Target, HIT domain-containing protein (bacterial): MVENVCVFCAIVSGNAPASVVHSEEDLIVFCDLNPITRGHLLVVPKAHSVGLADLPEATGQRLFGTGQRMAAALRRSGLPCDGVNLLLADGEAAGQTVFHVHLHVIPRHAGDPLRFHTGQRGASRSDLDAVAGLVSAVL

Starting nanobody, its residues numbered sequentially from the first: QVQLVESGGGLVQAGGSLRLSCAASGISILYFILAWYRQDPGKQRALVARITTDGTTKYDDSVKGRFTISRDNAKNTVHLQMNSLKPEDTAVYYCNARGDMIFHDYWGQGTQVTVSS

Folding the sequences together gives this model.
Amino acid sequence: MVENVCVFCAIVSGNAPASVVHSEEDLIVFCDLNPITRGHLLVVPKAHSVGLADLPEATGQRLFGTGQRMAAALRRSGLPCDGVNLLLADGEAAGQTVFHVHLHVIPRHAGDPLRFHTGQRGASRSDLDAVAGLVSAVL
Amino acid sequence: QVQLVESGGGLVQAGGSLRLSCAASGISILYFILAWYRQDPGKQRALVARITTDGTTKYDDSVKGRFTISRDNAKNTVHLQMNSLKPEDTAVYYCNARGDMIFHDYWGQGTQVTVSS
Repeated sequence: MVENVCVFCAIVSGNAPASVVHSEEDLIVFCDLNPITRGHLLVVPKAHSVGLADLPEATGQRLFGTGQRMAAALRRSGLPCDGVNLLLADGEAAGQTVFHVHLHVIPRHAGDPLRFHTGQRGASRSDLDAVAGLVSAVL
Repeated sequence: QVQLVESGGGLVQAGGSLRLSCAASGISILYFILAWYRQDPGKQRALVARITTDGTTKYDDSVKGRFTISRDNAKNTVHLQMNSLKPEDTAVYYCNARGDMIFHDYWGQGTQVTVSS
């Protein structure tokens, strides 16, 4: 049912094509269909979790650990890889477009096309302390 | 080179229909949220319709029941069926494709829709 509307569920069940790099009990790794750089991978839980709130904590731990192993494999692969970004979008506001949790593993090299545009600016110590207080109060 | 190319615009009488098409090349739209926007002279682009990767749609209130967005992942296209057209639907319509993490935000060049009374 979900595999009919979720492309990642269809890949997990073998009902959509993917270039699979690795599969384990609760995770699969395959190449992004529109890679930012050559070797751009997706680490994907086999169970359909829409976002981080739906994702079991133990699966999230394995998701990150598998991302670490894929980054190491990319550095040894002969693909251009002088660094790696691990990126995850949780929610439409963060730019999530496939609503099935996935961790991007993106090999980087000098001159590659990825750029981040931000409105980065400094903050006062008092504002940072206030933010820290708000977040810590609800842990 | 990534391109989005719109077609199907033109002049039509009020009450008529048009079908806009947008063909993508240089990417697969499969993981993209797709949308149609309109732009009136002197205004910012406004969302008309969007369709997510799982087929969920959203429409501006002024077009609900008259316009239908659809995607054809196999042909790498997105469409807007525009029925019961009104003079106030006159605008330039733009195709938009938005990739994960907003890394890939692509726009077509626009197609004119003109609805005469």

Every structure and every effect on binding described here was computed, not measured, and would need to be confirmed by experiment.

## Round 1: T52->Y

The first substitution, T52->Y in CDR2, is expected to enhance affinity over the starting design. T52 had only a slight contact with the target's F99. In the model, Y52 formed a hydrogen bond to the target's E92 and lay against that residue as well. A plausible reason is that the larger tyrosine, with both an aromatic ring and a hydroxyl, could use a surface that the small threonine left mostly empty. Y52 was carried forward.

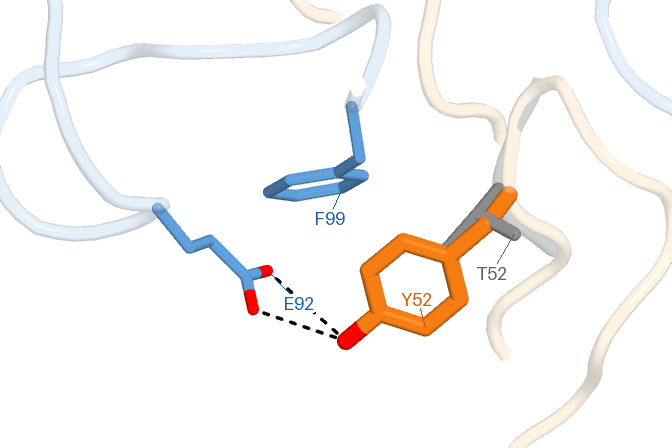
Close-up of T52->Y, with the old side chain in gray, the new one in orange and the target's E92 and F99 in blue. These views use one predicted model apiece and draw its polar contacts as dashes; the discussion ignores those that don't recur across predictions.

## Round 2: L30->W

In CDR1, L30->W is expected to leave affinity about where it was. L30 rested against the target's V7 and L33, and W30 did the same. Elsewhere, the salt bridge between the binder's R50 and the target's E92 was absent from the new model. Both side chains are largely hydrophobic, which probably explains why the patch accepted either; the extra size of tryptophan brought no predicted gain. The running best kept L30.

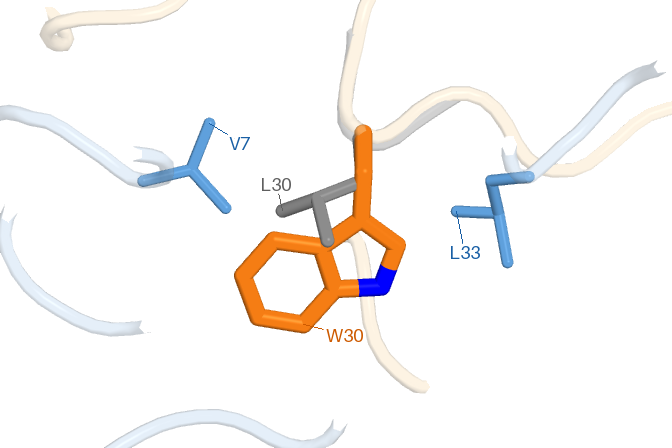
Close-up of L30->W beside the target's V7 and L33.

## Round 3: S28->N

The next substitution, S28->N, also in CDR1, was predicted to make little difference to affinity. S28 sat against the target's L33, and its backbone hydrogen-bonded to N34. N28 preserved both contacts. Some contacts in CDR3 disappeared from the model, namely those of M101 with L88 and A89 and that of I102 with G95, yet the prediction did not worsen. Since the bond to N34 comes from the binder's backbone, it probably depends little on which side chain is present. S28 stayed.

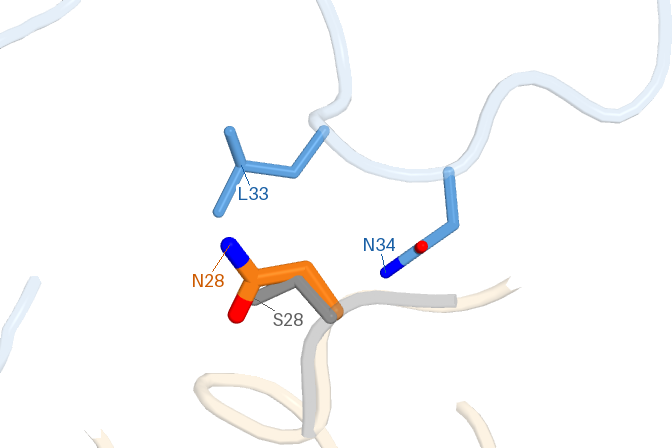
Close-up of S28->N with the target's L33 and N34.

## Round 4: D54->E

D54->E, in CDR2, is expected to have no clear effect on affinity. D54 lay against the target's V5. With E54 that contact was gone, and a hydrogen bond between the two backbones, from E54 to the target's N4, appeared instead. The substitution kept the negative charge and lengthened the side chain. The exchange of one modest contact for another may account for the level result. The running best retained D54.

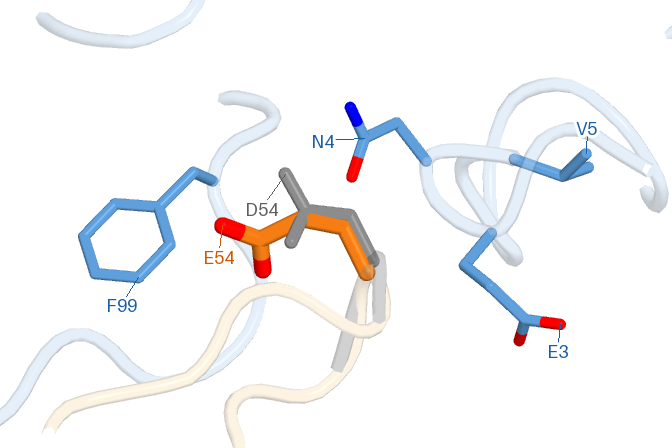
Close-up of D54->E with the target's E3, N4, V5 and F99.

## Round 5: S28->R

Position 28 came up again, this time as S28->R, and once more affinity is expected to be much the same. R28 remained against the target's L33, with its backbone still hydrogen-bonded to N34. Two contacts elsewhere were lost: I27 with N34, and M101 with L88. The long, positively charged side chain formed no salt bridge in the model, so its charge probably had little to work with here. S28 was kept.

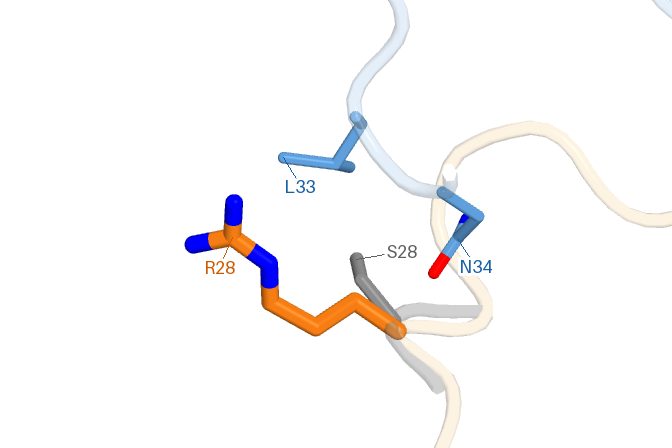
Close-up of S28->R with the target's L33 and N34.

## Round 6: F32->M

F32->M, in CDR1, is expected to enhance affinity relative to the running best, which at this point carried Y52. The contacts do not show why. F32 touched the target's N34 only lightly, and M32 did no more. Both side chains are hydrophobic, but methionine is flexible and lacks the aromatic ring. Any benefit may therefore arise within the binder rather than at the interface, though the model does not establish this. M32 joined Y52 in the running best.

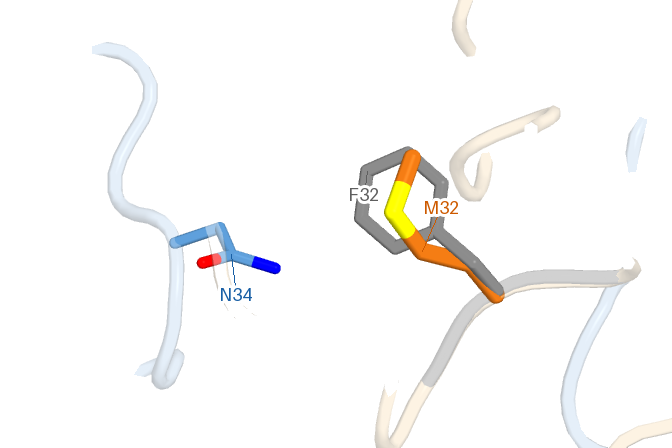
Close-up of F32->M with the target's N34.

## Round 7: R50->E

Reversing a charge in CDR2, R50->E is expected to reduce affinity. In the running best, R50 was near the target's E92 but in only slight contact with it, although the starting model had shown a salt bridge between the two. E50 placed a second negative charge close to E92. Repulsion between like charges is the likely reason for the poorer prediction, and the positively charged R50 was retained.

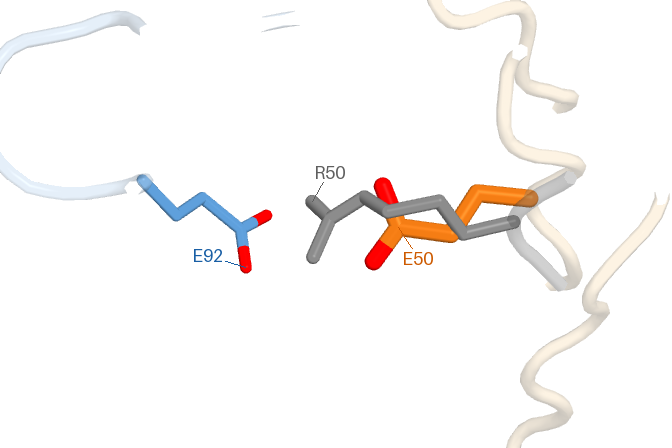
Close-up of R50->E with the target's E92.

## Round 8: T53->S

For T53->S, in CDR2, the prediction was a near tie with the running best. The side chain of T53 hydrogen-bonded to the backbone of the target's T97 and also rested against V98. S53 kept the hydrogen bond but lost the contact with V98, while the binder's Y31 gained one with L42. Serine retains the hydroxyl and lacks only threonine's methyl group, which suggests that the hydroxyl is the more useful part. T53 remained in place.

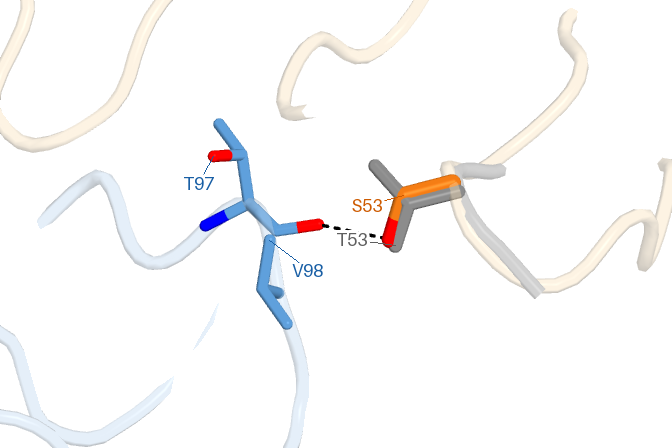
Close-up of T53->S with the target's T97 and V98.

## Round 9: L30->Q

L30->Q returned to the CDR1 position where tryptophan had been tried, and it is expected to reduce affinity. Q30 still lay against the target's V7 and L33, so the listed contacts were the same as those of L30. What changed was their character: a polar amide now faced two hydrophobic side chains. That mismatch probably explains the loss, and it agrees with the earlier result, in which the largely hydrophobic W30 was tolerated. L30 stayed in the running best.

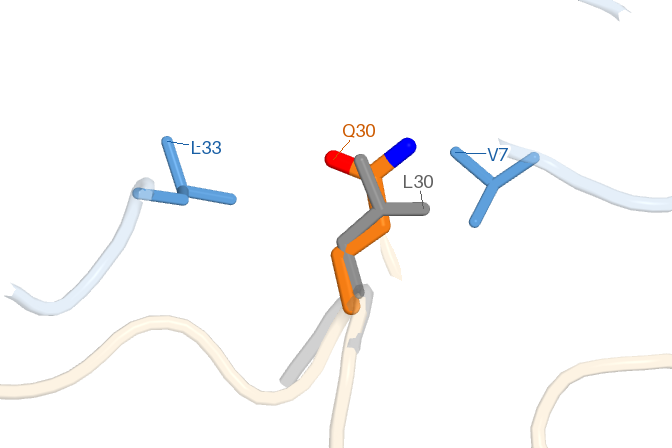
Close-up of L30->Q with the target's V7 and L33.

## Round 10: T56->Q

T56->Q, in CDR2, is expected to leave affinity essentially unaltered. T56 had no lasting contact with the target, and neither did Q56, despite its longer side chain. A polar residue replaced another polar residue at a position that seems to contribute little directly, so a flat result is unsurprising. T56 was kept.

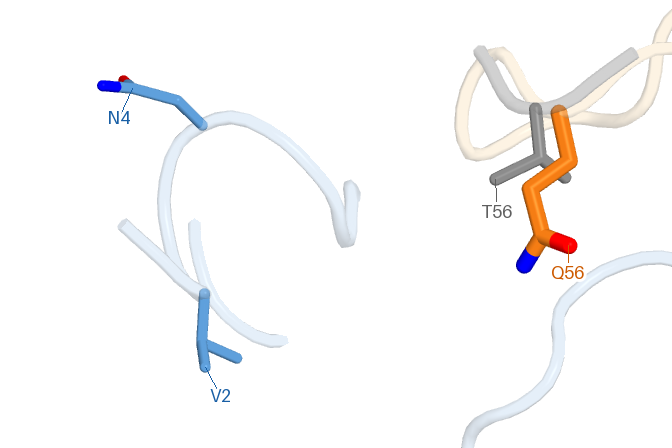
Close-up of T56->Q with the target's V2 and N4.

## Round 11: S28->N

S28->N was then repeated on the newer background, which carried Y52 and M32. Again affinity is expected to hold steady. N28 sat against the target's L33 and kept the backbone hydrogen bond to N34, just as S28 did, and this time no other contact was lost. The added amide found no new partner in the model, which may be why nothing was gained. The running best still had S28.

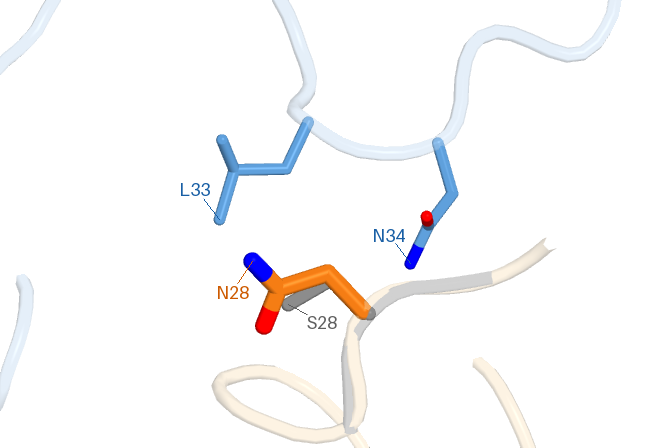
Close-up of S28->N, on the background with Y52 and M32, with the target's L33 and N34.

## Round 12: I102->N

In CDR3, I102->N is expected to enhance affinity. I102 had touched the target's G95 in the starting model, but in the running best it had no lasting contact, and N102 had none either. The one listed gain was at a neighboring position, where the side chain of the binder's H104 formed a hydrogen bond to the backbone of the target's N34. That bond may contribute, but the contacts do not explain how asparagine at 102 would bring it about. N102 was carried forward with Y52 and M32.

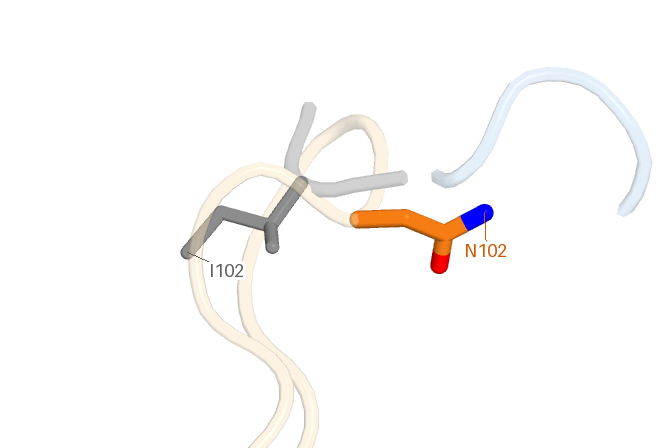
Close-up of I102->N, where no target residue is close enough to be drawn.

## Round 13: T53->S

With N102 now in the background, T53->S was modelled a second time, and the predicted affinity again barely moved. S53 kept the hydrogen bond from its side chain to the backbone of the target's T97 and lost the contact with V98. No gain elsewhere accompanied the loss this time. The small hydrophobic contact made by threonine therefore seems to be worth little, at least in these predictions. T53 was retained.

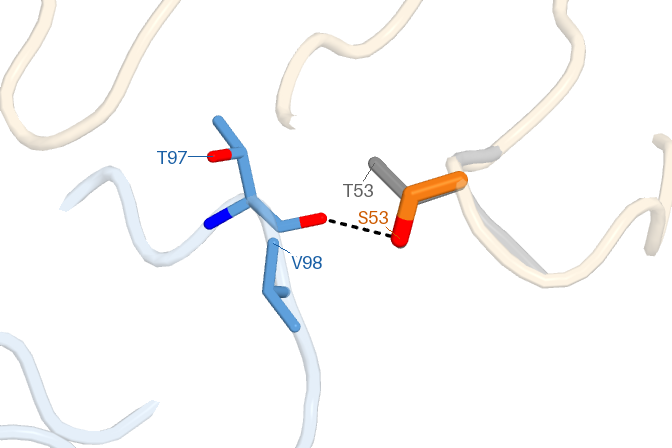
Close-up of T53->S, on the background with N102, with the target's T97 and V98.

## Round 14: R98->K

R98->K, in CDR3, is expected to make no real difference to affinity. R98 formed a salt bridge with the target's E92, whereas K98 lost it and made only a slight contact with T97. The positive charge was preserved, and general attraction toward E92 may have softened the loss. Whatever the cause, this particular salt bridge does not appear decisive in the predictions. R98 stayed.

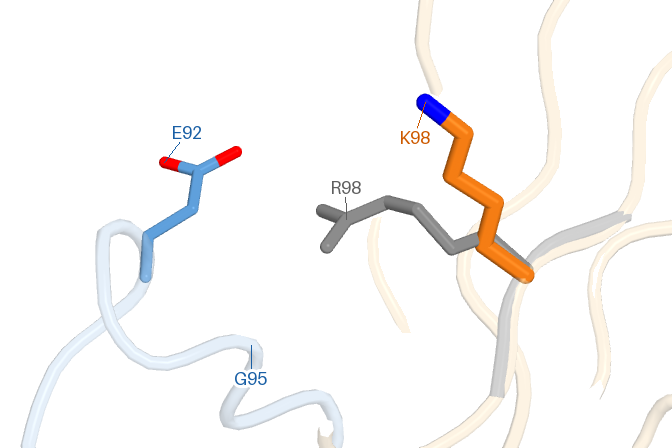
Close-up of R98->K with the target's E92 and G95.

## Round 15: I33->L

I33->L, in CDR1, is expected to keep affinity at about the same level. I33 lay against the target's T97, and L33 of the binder occupied the same place. The two side chains are isomers, equal in size and similarly hydrophobic, so an even result fits the simple chemistry. The running best kept I33.

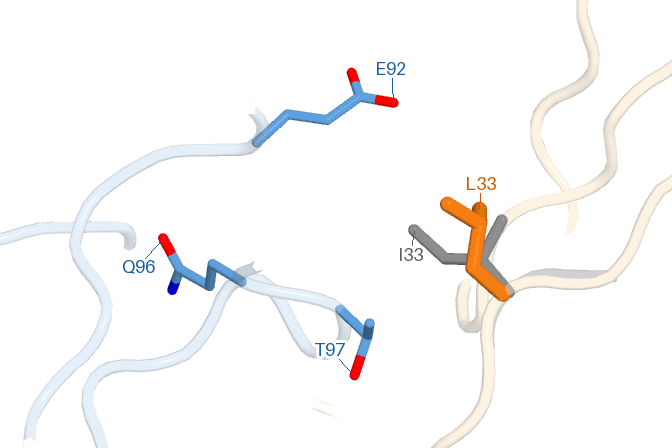
Close-up of I33->L with the target's E92, Q96 and T97.

## Round 16: S28->N

S28->N was tried once more, now with Y52, M32 and N102 all present, and is expected to be neutral as before. N28 reproduced the contact with the target's L33 and the backbone hydrogen bond to N34. On three backgrounds, then, asparagine matched serine without surpassing it. S28 was kept.

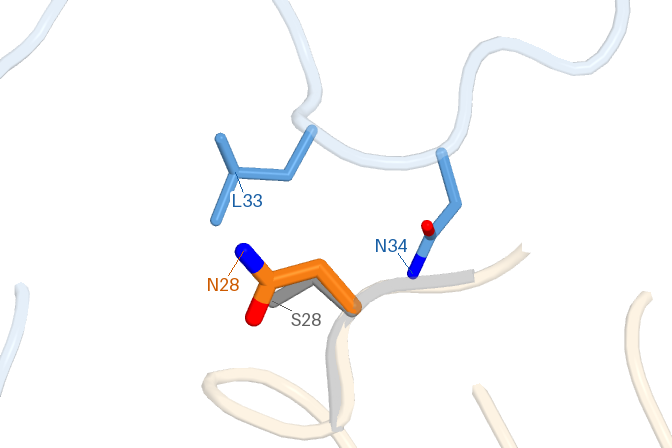
Close-up of S28->N, on the background with Y52, M32 and N102, with the target's L33 and N34.

## The resulting design

The overall best was the running best left by I102->N, which differs from the start by T52->Y/F32->M/I102->N. Together these substitutions are expected to enhance affinity by a large margin over the starting design, and the modelled interface is a confident one.

Final nanobody: QVQLVESGGGLVQAGGSLRLSCAASGISILYMILAWYRQDPGKQRALVARIYTDGTTKYDDSVKGRFTISRDNAKNTVHLQMNSLKPEDTAVYYCNARGDMNFHDYWGQGTQVTVSS

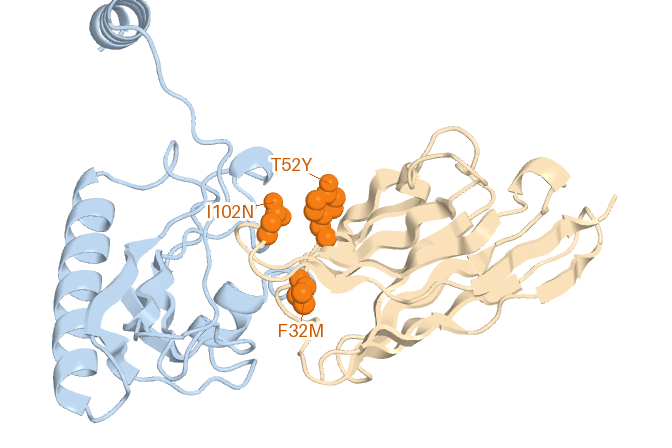
The whole final complex, with the target in pale blue, the binder in pale orange and the side chains that differ from the start as orange spheres.

## What this target wants from a binder

The predictions favor positive charge and a hydrogen-bonding aromatic residue around the target's E92. Y52 serves there, and a negative charge at position 50 should be avoided. R98 also pairs with E92 in the final model, although lysine was predicted to do as well.

Facing V7 and L33, position 30 calls for a hydrophobic side chain: leucine and tryptophan were about equal, while glutamine was worse. Position 33, beside T97, accepted either isoleucine or leucine. At position 53 a small side chain with a hydroxyl is enough to reach the backbone of T97. Positions 28, 54 and 56 tolerated every change tried, so they offer little leverage.

In CDR3, D100 hydrogen-bonds to T97, H102 and H104, M101 lies against L87, A89 and H104, and F103 fills a hydrophobic area formed by I36, L87, L114 and F116. These three look central, but none was substituted, so their importance is inferred from contacts alone. Methionine at 32 and asparagine at 102 are favored too, for reasons the contacts leave open.